# Minibinder edits against an Actinomyces EssD-like protein

The target is the Type VII secretion system protein EssD-like domain-containing protein from Actinomyces, possibly one domain of it.

Target sequence: MTGEYNPDLRNPLPNATYTVDGRFHYTTDGWARTVRLEVDRFDIVGDAFRSRAGHIQSKVNKYGSDLVAGTNKKYEGGHIVGHQFGGPPEEINMVAMLKEVNQNPRHNTMESYKKFEQEVADNPDGFNNLVIEFQYPDPVDPTKLTKTERVPEKFEVKWTDAAGEADSRPFENLPPQKQVGVN

Starting binder sequence: LRLPDFVRRRVLRALAEMTRGHALRLVEITSVTYRRADGRRVADARATLRSEYPDAGPRADAVELEVRPVLDD

Co-folded model of the target and the binder:
Amino acid sequence: MTGEYNPDLRNPLPNATYTVDGRFHYTTDGWARTVRLEVDRFDIVGDAFRSRAGHIQSKVNKYGSDLVAGTNKKYEGGHIVGHQFGGPPEEINMVAMLKEVNQNPRHNTMESYKKFEQEVADNPDGFNNLVIEFQYPDPVDPTKLTKTERVPEKFEVKWTDAAGEADSRPFENLPPQKQVGVN
Amino acid sequence: LRLPDFVRRRVLRALAEMTRGHALRLVEITSVTYRRADGRRVADARATLRSEYPDAGPRADAVELEVRPVLDD
């Protein structure tokens, strides 16, 4: 039915490549963590029958809780491809993101991932052949992945711009360490 | 893809185990390569499957899986 989740996308399989809606190509690793997204364009779509990411109660929302316990930082489930671009609401398209990566700037002069998506939405012709790669920690016990090990430490978006040149933008996804002796 | 029967059975069994709880339909086994690991023969097999939920929102038009069954008996 319209608006229902696809059960085959909610619990991603390990060592798999998914083609979703003929557009979005996801790759999972041996622990079923999404490690790559490929898409030709982030074109704006109209309102779809898809569920919105912010309304999904997903276990992804909780993966980073221990990393930020006792701090004022927060992880939440962030869409890899935003709803405005037709990104699916299921877990294949979600990673744990720091709130400031998902909503607010965290990286040096670069904006948050949300603001990056806004740049794309404002000028989709400037962002072609997008590839997003997620780097996760190596599991301490390769036979038993922990929730914390499902949080990417960083990810990088790569694309070809309107002039045909390669460009990229990295996003750090770990809480910044408190600096000692600097201001 | 033509395979010895016992290899095909091992690959199909591995795919069935891997996809338990999903509604994926096998389209084809697209490749098989062989290697040795710890003195055993292993098949590295890739297969294409498709989601069976035609009325769900986003569609998994193609799911390519890799399984690595041990072939030794």

All structures and effects described here are computed predictions, and none has been measured experimentally.

## Candidate 1: P58R

P58R leaves predicted binding about the same as in the starting design. The proline sits in a binder loop and makes no lasting contact with the target. Arginine only grazes target D21, so the opposite charges do not settle into a salt bridge. The starting design remains the current lead.

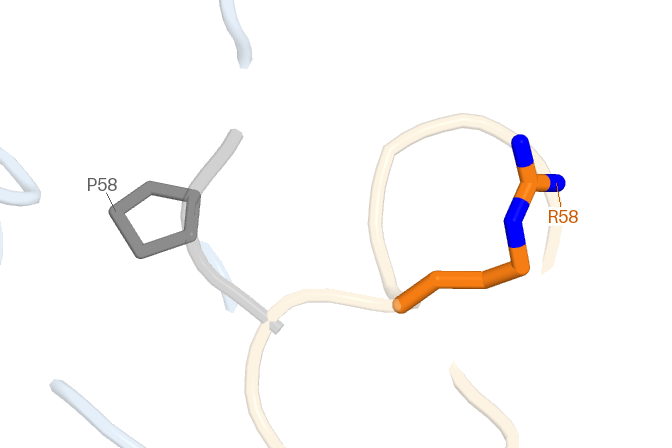
P58R, with the old binder laid onto the new pose and no target residue near enough to draw; close-ups show old side chains in gray, new ones in orange and target residues in blue. In every panel, a dashed line is a polar contact in that particular model; the text counts only contacts that most of the models share.

## Candidate 2: L65H

With L65H, the design is expected to be a weaker binder. L65, on the binder's third strand, rests against target L13 and A16. Histidine keeps L13, exchanges A16 for P14 and hydrogen bonds to the P14 backbone, while binder L24 also reaches target L13. The new bond apparently does not repay the cost of putting a polar ring on a nonpolar patch. L65 stays.

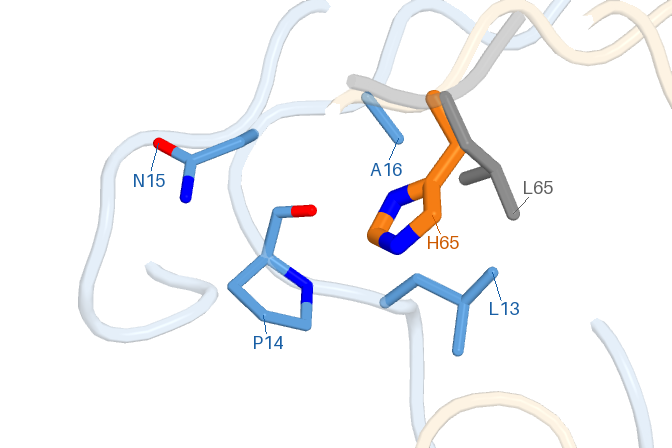
L65H beside target L13, P14, N15 and A16.

## Candidate 3: D55M

The predicted effect of D55M is positive. Aspartate in this binder loop only brushes target M1 and T2, whereas methionine lies against M1. A flexible, nonpolar side chain plausibly suits the target's terminal methionine better than a short, charged one. This candidate becomes the current lead.

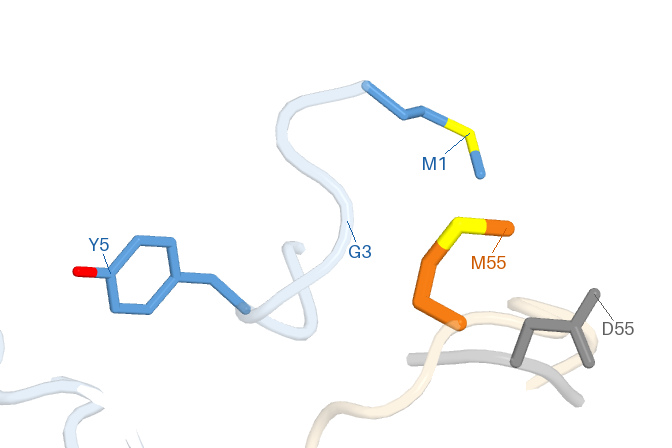
D55M with target M1, G3 and Y5.

## Candidate 4: V63L

V63L makes the modelled interaction much weaker. Both side chains contact target Y18 from the binder's third strand, and binder E66 even gains a backbone hydrogen bond with target N15, so the contacts do not explain the loss. Valine's compact, beta-branched shape may fit the strand and the available space better. The edit is dropped.

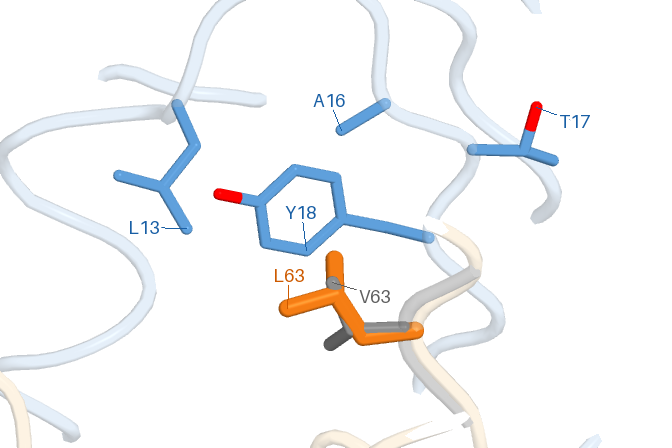
V63L with target L13, A16, T17 and Y18.

## Candidate 5: A60I

Predicted binding is much stronger with A60I. Alanine, in the loop just before the binder's third strand, only skims target N6, L9 and T19. Isoleucine nestles against target N6, D8, L9 and Y18, probably filling a partly hydrophobic hollow that a methyl group leaves open.

Elsewhere, binder M18 gains contact with target P14, binder D61 with target T19, and the binder E66 backbone hydrogen bonds to that of target N15. Binder L24 leaves target D8, and binder S51 loses its hydrogen bonds to target N6 and D8. The current lead now carries D55M/A60I.

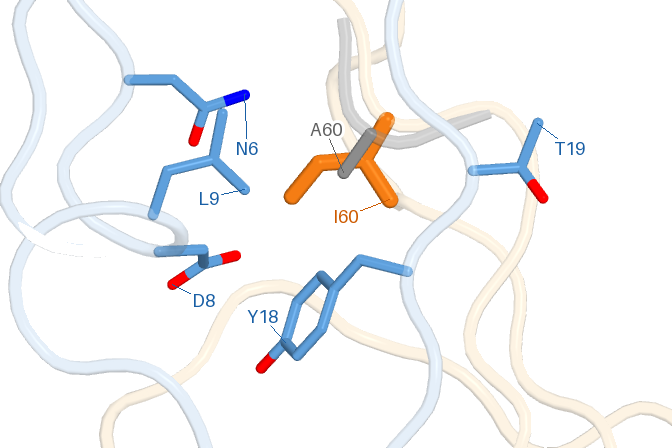
A60I among target N6, D8, L9, Y18 and T19.

## Candidate 6: Y53R/M55D/E66L

Y53R/M55D/E66L is expected to give a stronger binder. In the current lead, neither Y53 nor M55 holds a persistent contact with the target any longer. From that binder loop, R53 now lies against target P7 and D8 and forms a salt bridge with D8, while the restored D55 only brushes target T2 and G3. On the third strand, L66 keeps the backbone hydrogen bond with target N15 and adds packing against it.

The salt bridge is a plausible contributor, but this comparison cannot separate the three edits. All are carried forward, making the current lead Y53R/A60I/E66L relative to the start.

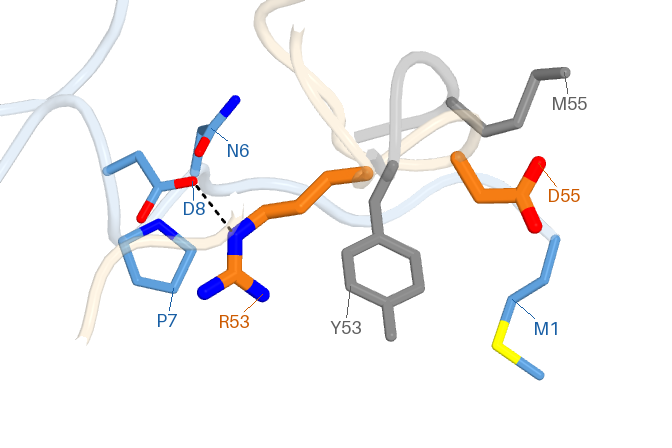
Y53R and M55D with target M1, N6, P7 and D8.

## Candidate 7: A23L/R53K/I60Y

The predicted effect of A23L/R53K/I60Y is strongly negative. Binder loop residue 23 loses its backbone hydrogen bond to target D8. K53 keeps the positive charge but loses the salt bridge, scarcely reaching target P7 and D8. Y60 retains isoleucine's partners, adds target V20 and hydrogen bonds to D8.

Binder L65 gains target A16, but binder H22 loses its contacts with target D8 and N11, and binder A56 leaves target N6. The loosened network around D8 may account for the result, though no single edit can be blamed. None is kept.

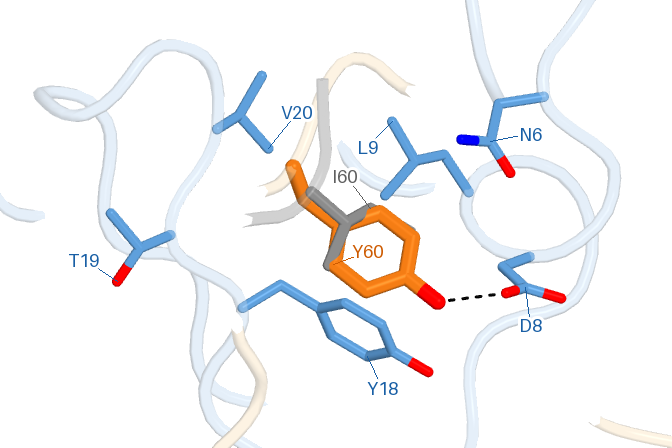
I60Y with target N6, D8, L9, Y18, T19 and V20.

## Candidate 8: E64Y

With E64Y, the modelled interaction is essentially unchanged. Either residue on the binder's third strand forms a backbone hydrogen bond with target T17. Tyrosine also leans on T17 without evident benefit, suggesting that the backbone matters most here. The current lead keeps E64.

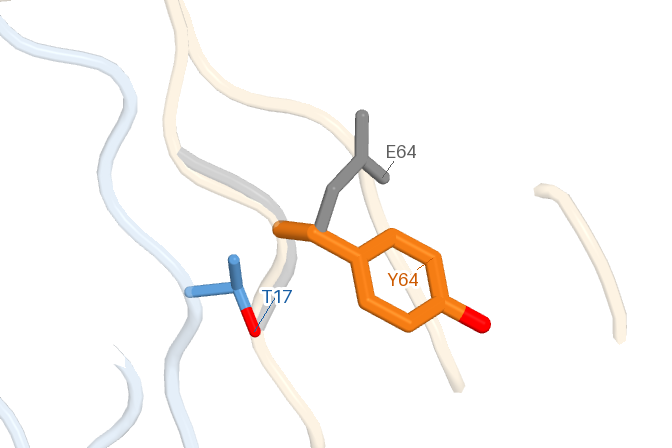
E64Y next to target T17.

## Candidate 9: H22R/P58S/D61V

Predicted binding is much weaker with H22R/P58S/D61V. Binder P58, which had no lasting contact at the start, nestles among target Y5, N6, L9, R50 and P88 in the current lead, with a backbone hydrogen bond to N6. Serine keeps none of this. On the binder's third strand, D61 pairs with target T19 and hydrogen bonds to the D21 and G22 backbones, whereas valine contacts only target L9. In the binder's earlier loop, R22 preserves histidine's contacts with target N11 and L13 and forms a salt bridge with D8.

The binder shifts position, and its M18, A23 and R53 lose contacts. New polar links, including a salt bridge from binder R59 to target D21, apparently cannot compensate. The individual effects are unresolved, and the current lead stands.

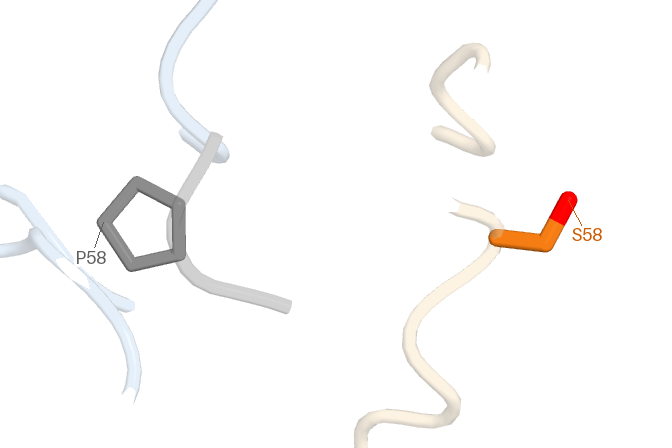
P58S, with the old binder overlaid on the new pose and no target residue close enough to draw.

## Candidate 10: R53A/I60L/E64P

R53A/I60L/E64P is expected to produce a much weaker binder. Alanine gives up the salt bridge to target D8. Leucine still meets target L9 and Y18 but no longer N6 or D8. P64 touches target T17 and retains a backbone hydrogen bond with it, although proline lacks an amide hydrogen and generally suits strands poorly.

Binder R59 and D61 also lose contacts with the target loop at D21 and G22, while binder S51 and L65 gain target D8 and A16, respectively. Several losses probably add up, and the edits are dropped.

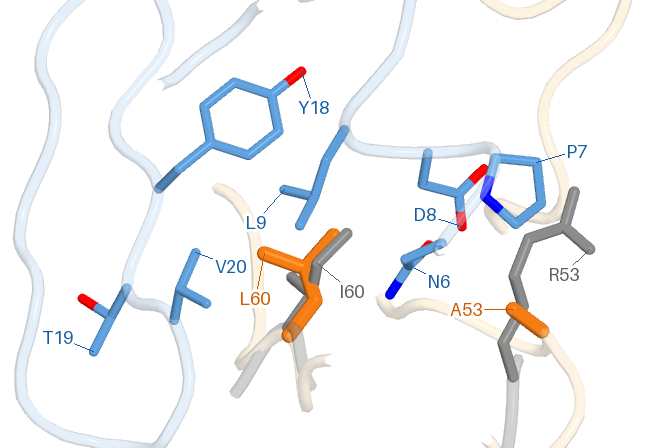
I60L and R53A with target N6, P7, D8, L9, Y18, T19 and V20.

## Candidate 11: R53A/E64R/L65K

The modelled interaction gets much weaker with R53A/E64R/L65K. A53 loses hold of target P7 and D8, while R64 preserves the backbone bond with target T17. K65 stays against target L13 and hydrogen bonds to the P14 backbone, but brings a charge to a nonpolar patch.

Binder A56 and P58 stop packing against target N6, as does binder L66 against target N15, while binder L24 and P58 find new partners. The missing salt bridge and the lysine are both plausible causes. The current lead is retained.

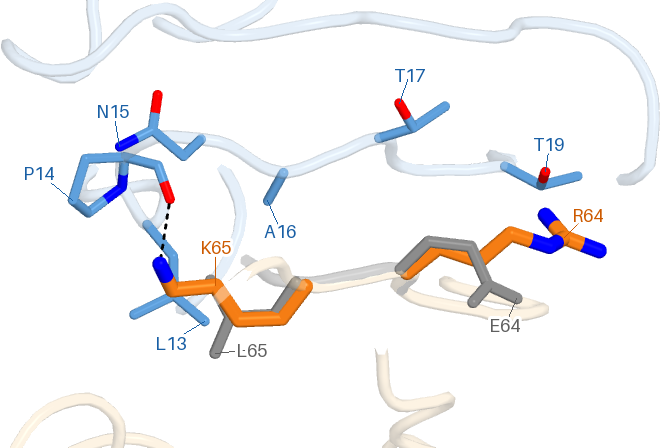
L65K and E64R with target L13, P14, N15, A16, T17 and T19.

## Candidate 12: L66E

The predicted effect of L66E is neutral. Restoring glutamate on the binder's third strand removes the packing against target N15 but preserves the backbone hydrogen bond. This suggests that candidate 6 owes its gain mainly to the edits at binder position 53, position 55 or both. L66 stays in the current lead.

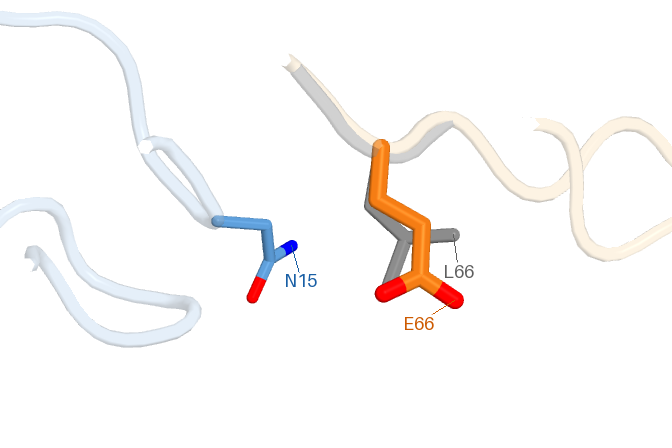
L66E beside target N15.

## Candidate 13: L49F

L49F makes no appreciable difference to predicted binding. Leucine, on the binder's second strand, has only a glancing contact with target L13, and phenylalanine makes no consistent contact. The position seems peripheral to the interface, and the edit is not kept.

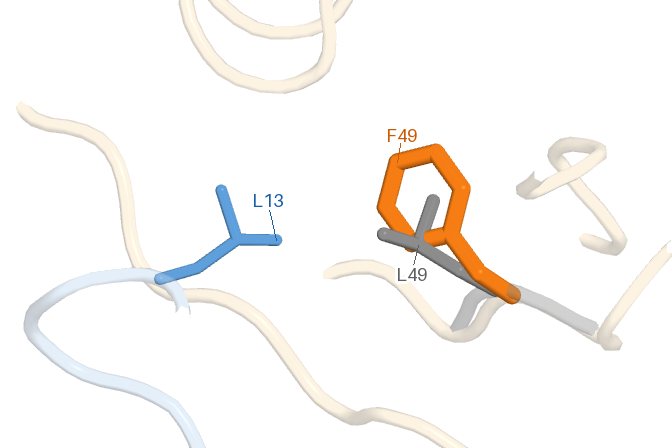
L49F with target L13.

## Candidate 14: V63Q

Predicted binding is weaker with V63Q. Glutamine stays against target Y18 and adds a hydrogen bond to it. Binder P58 gains target E90, but binder I60 and D61 lose packing against target D8 and T19, respectively. As with leucine, a longer side chain without beta branching may fit this strand position less well. V63 stays.

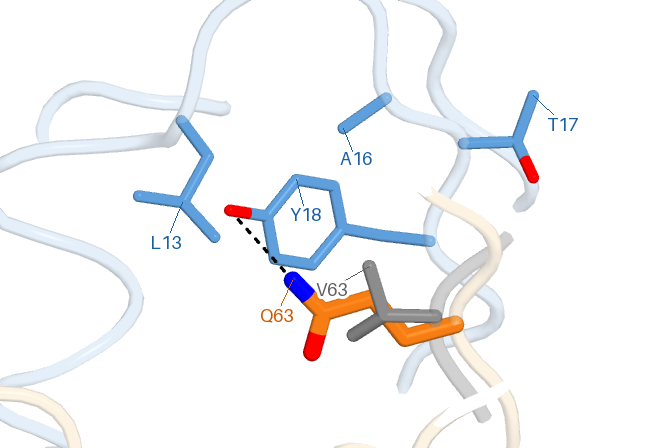
V63Q with target L13, A16, T17 and Y18.

## Candidate 15: D61N/V63H/L65N

D61N/V63H/L65N has a strongly negative predicted effect. Along the binder's third strand, N61 keeps aspartate's contacts and adds packing against target D21, and H63 reaches target L13 as well as Y18. N65 meets target L13 and A16 and hydrogen bonds to the P14 backbone. Binder M18 moves from target P14 to L13, and binder P58 trades packing against target N6 and R50 for E90.

Polar replacements at binder positions 63 and 65 are likely contributors, given the single edits there, but D61N is not tested alone. The current lead is unchanged.

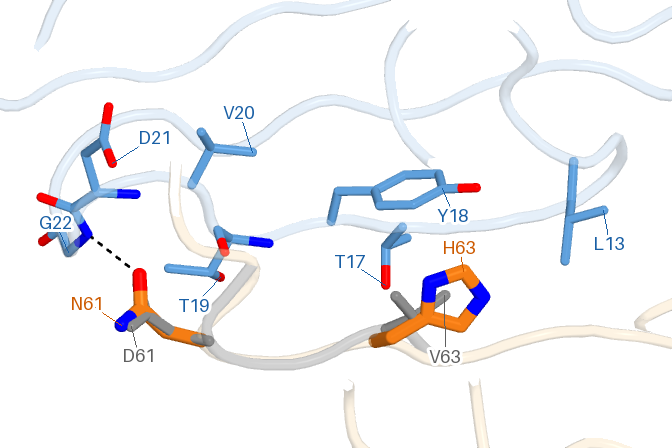
D61N and V63H with target L13, T17, Y18, T19, V20, D21 and G22.

## Overall best: Y53R/A60I/E66L

Candidate 6 is the best design of the series. It is expected to be a much stronger binder than the start, and its interface is modelled with confidence.

Final binder sequence: LRLPDFVRRRVLRALAEMTRGHALRLVEITSVTYRRADGRRVADARATLRSERPDAGPRIDAVELLVRPVLDD

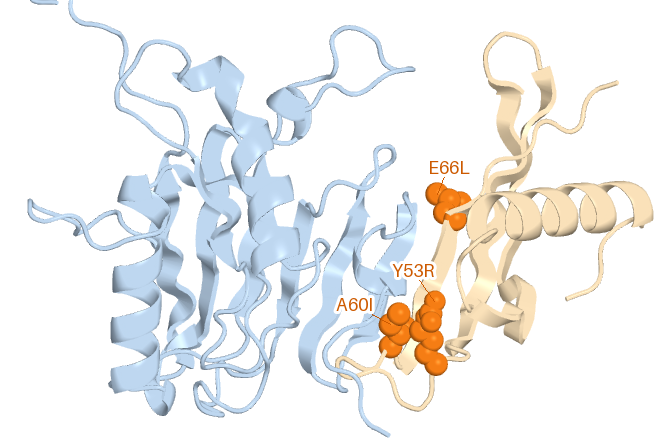
The final complex, with the target in pale blue, the binder in pale orange and the side chains of Y53R/A60I/E66L as orange spheres.

## What the predictions favor

The predictions favor a binder strand, residues 61 to 66, whose backbone pairs with target N15, T17 and T19. It does best with a compact valine at 63 against target Y18 and a nonpolar leucine at 65 against target L13. Binder positions 64 and 66 tolerate the single edits tried.

Just before the strand, isoleucine at binder position 60 gives the largest isolated predicted gain, fitting against target N6, D8, L9 and Y18. Binder P58 and D61 flank it with extensive contacts, while binder H22, A23 and R53 gather around target D8, with arginine supplying a salt bridge. These residues appear worth keeping, though the evidence comes from contacts and combined edits.

The models disfavor longer side chains at binder position 63, polar or charged ones at 65, and combinations that strip contacts around target D8 or D21. An added hydrogen bond at 63 or 65 is not predicted to make up for losing a well-fitted nonpolar side chain.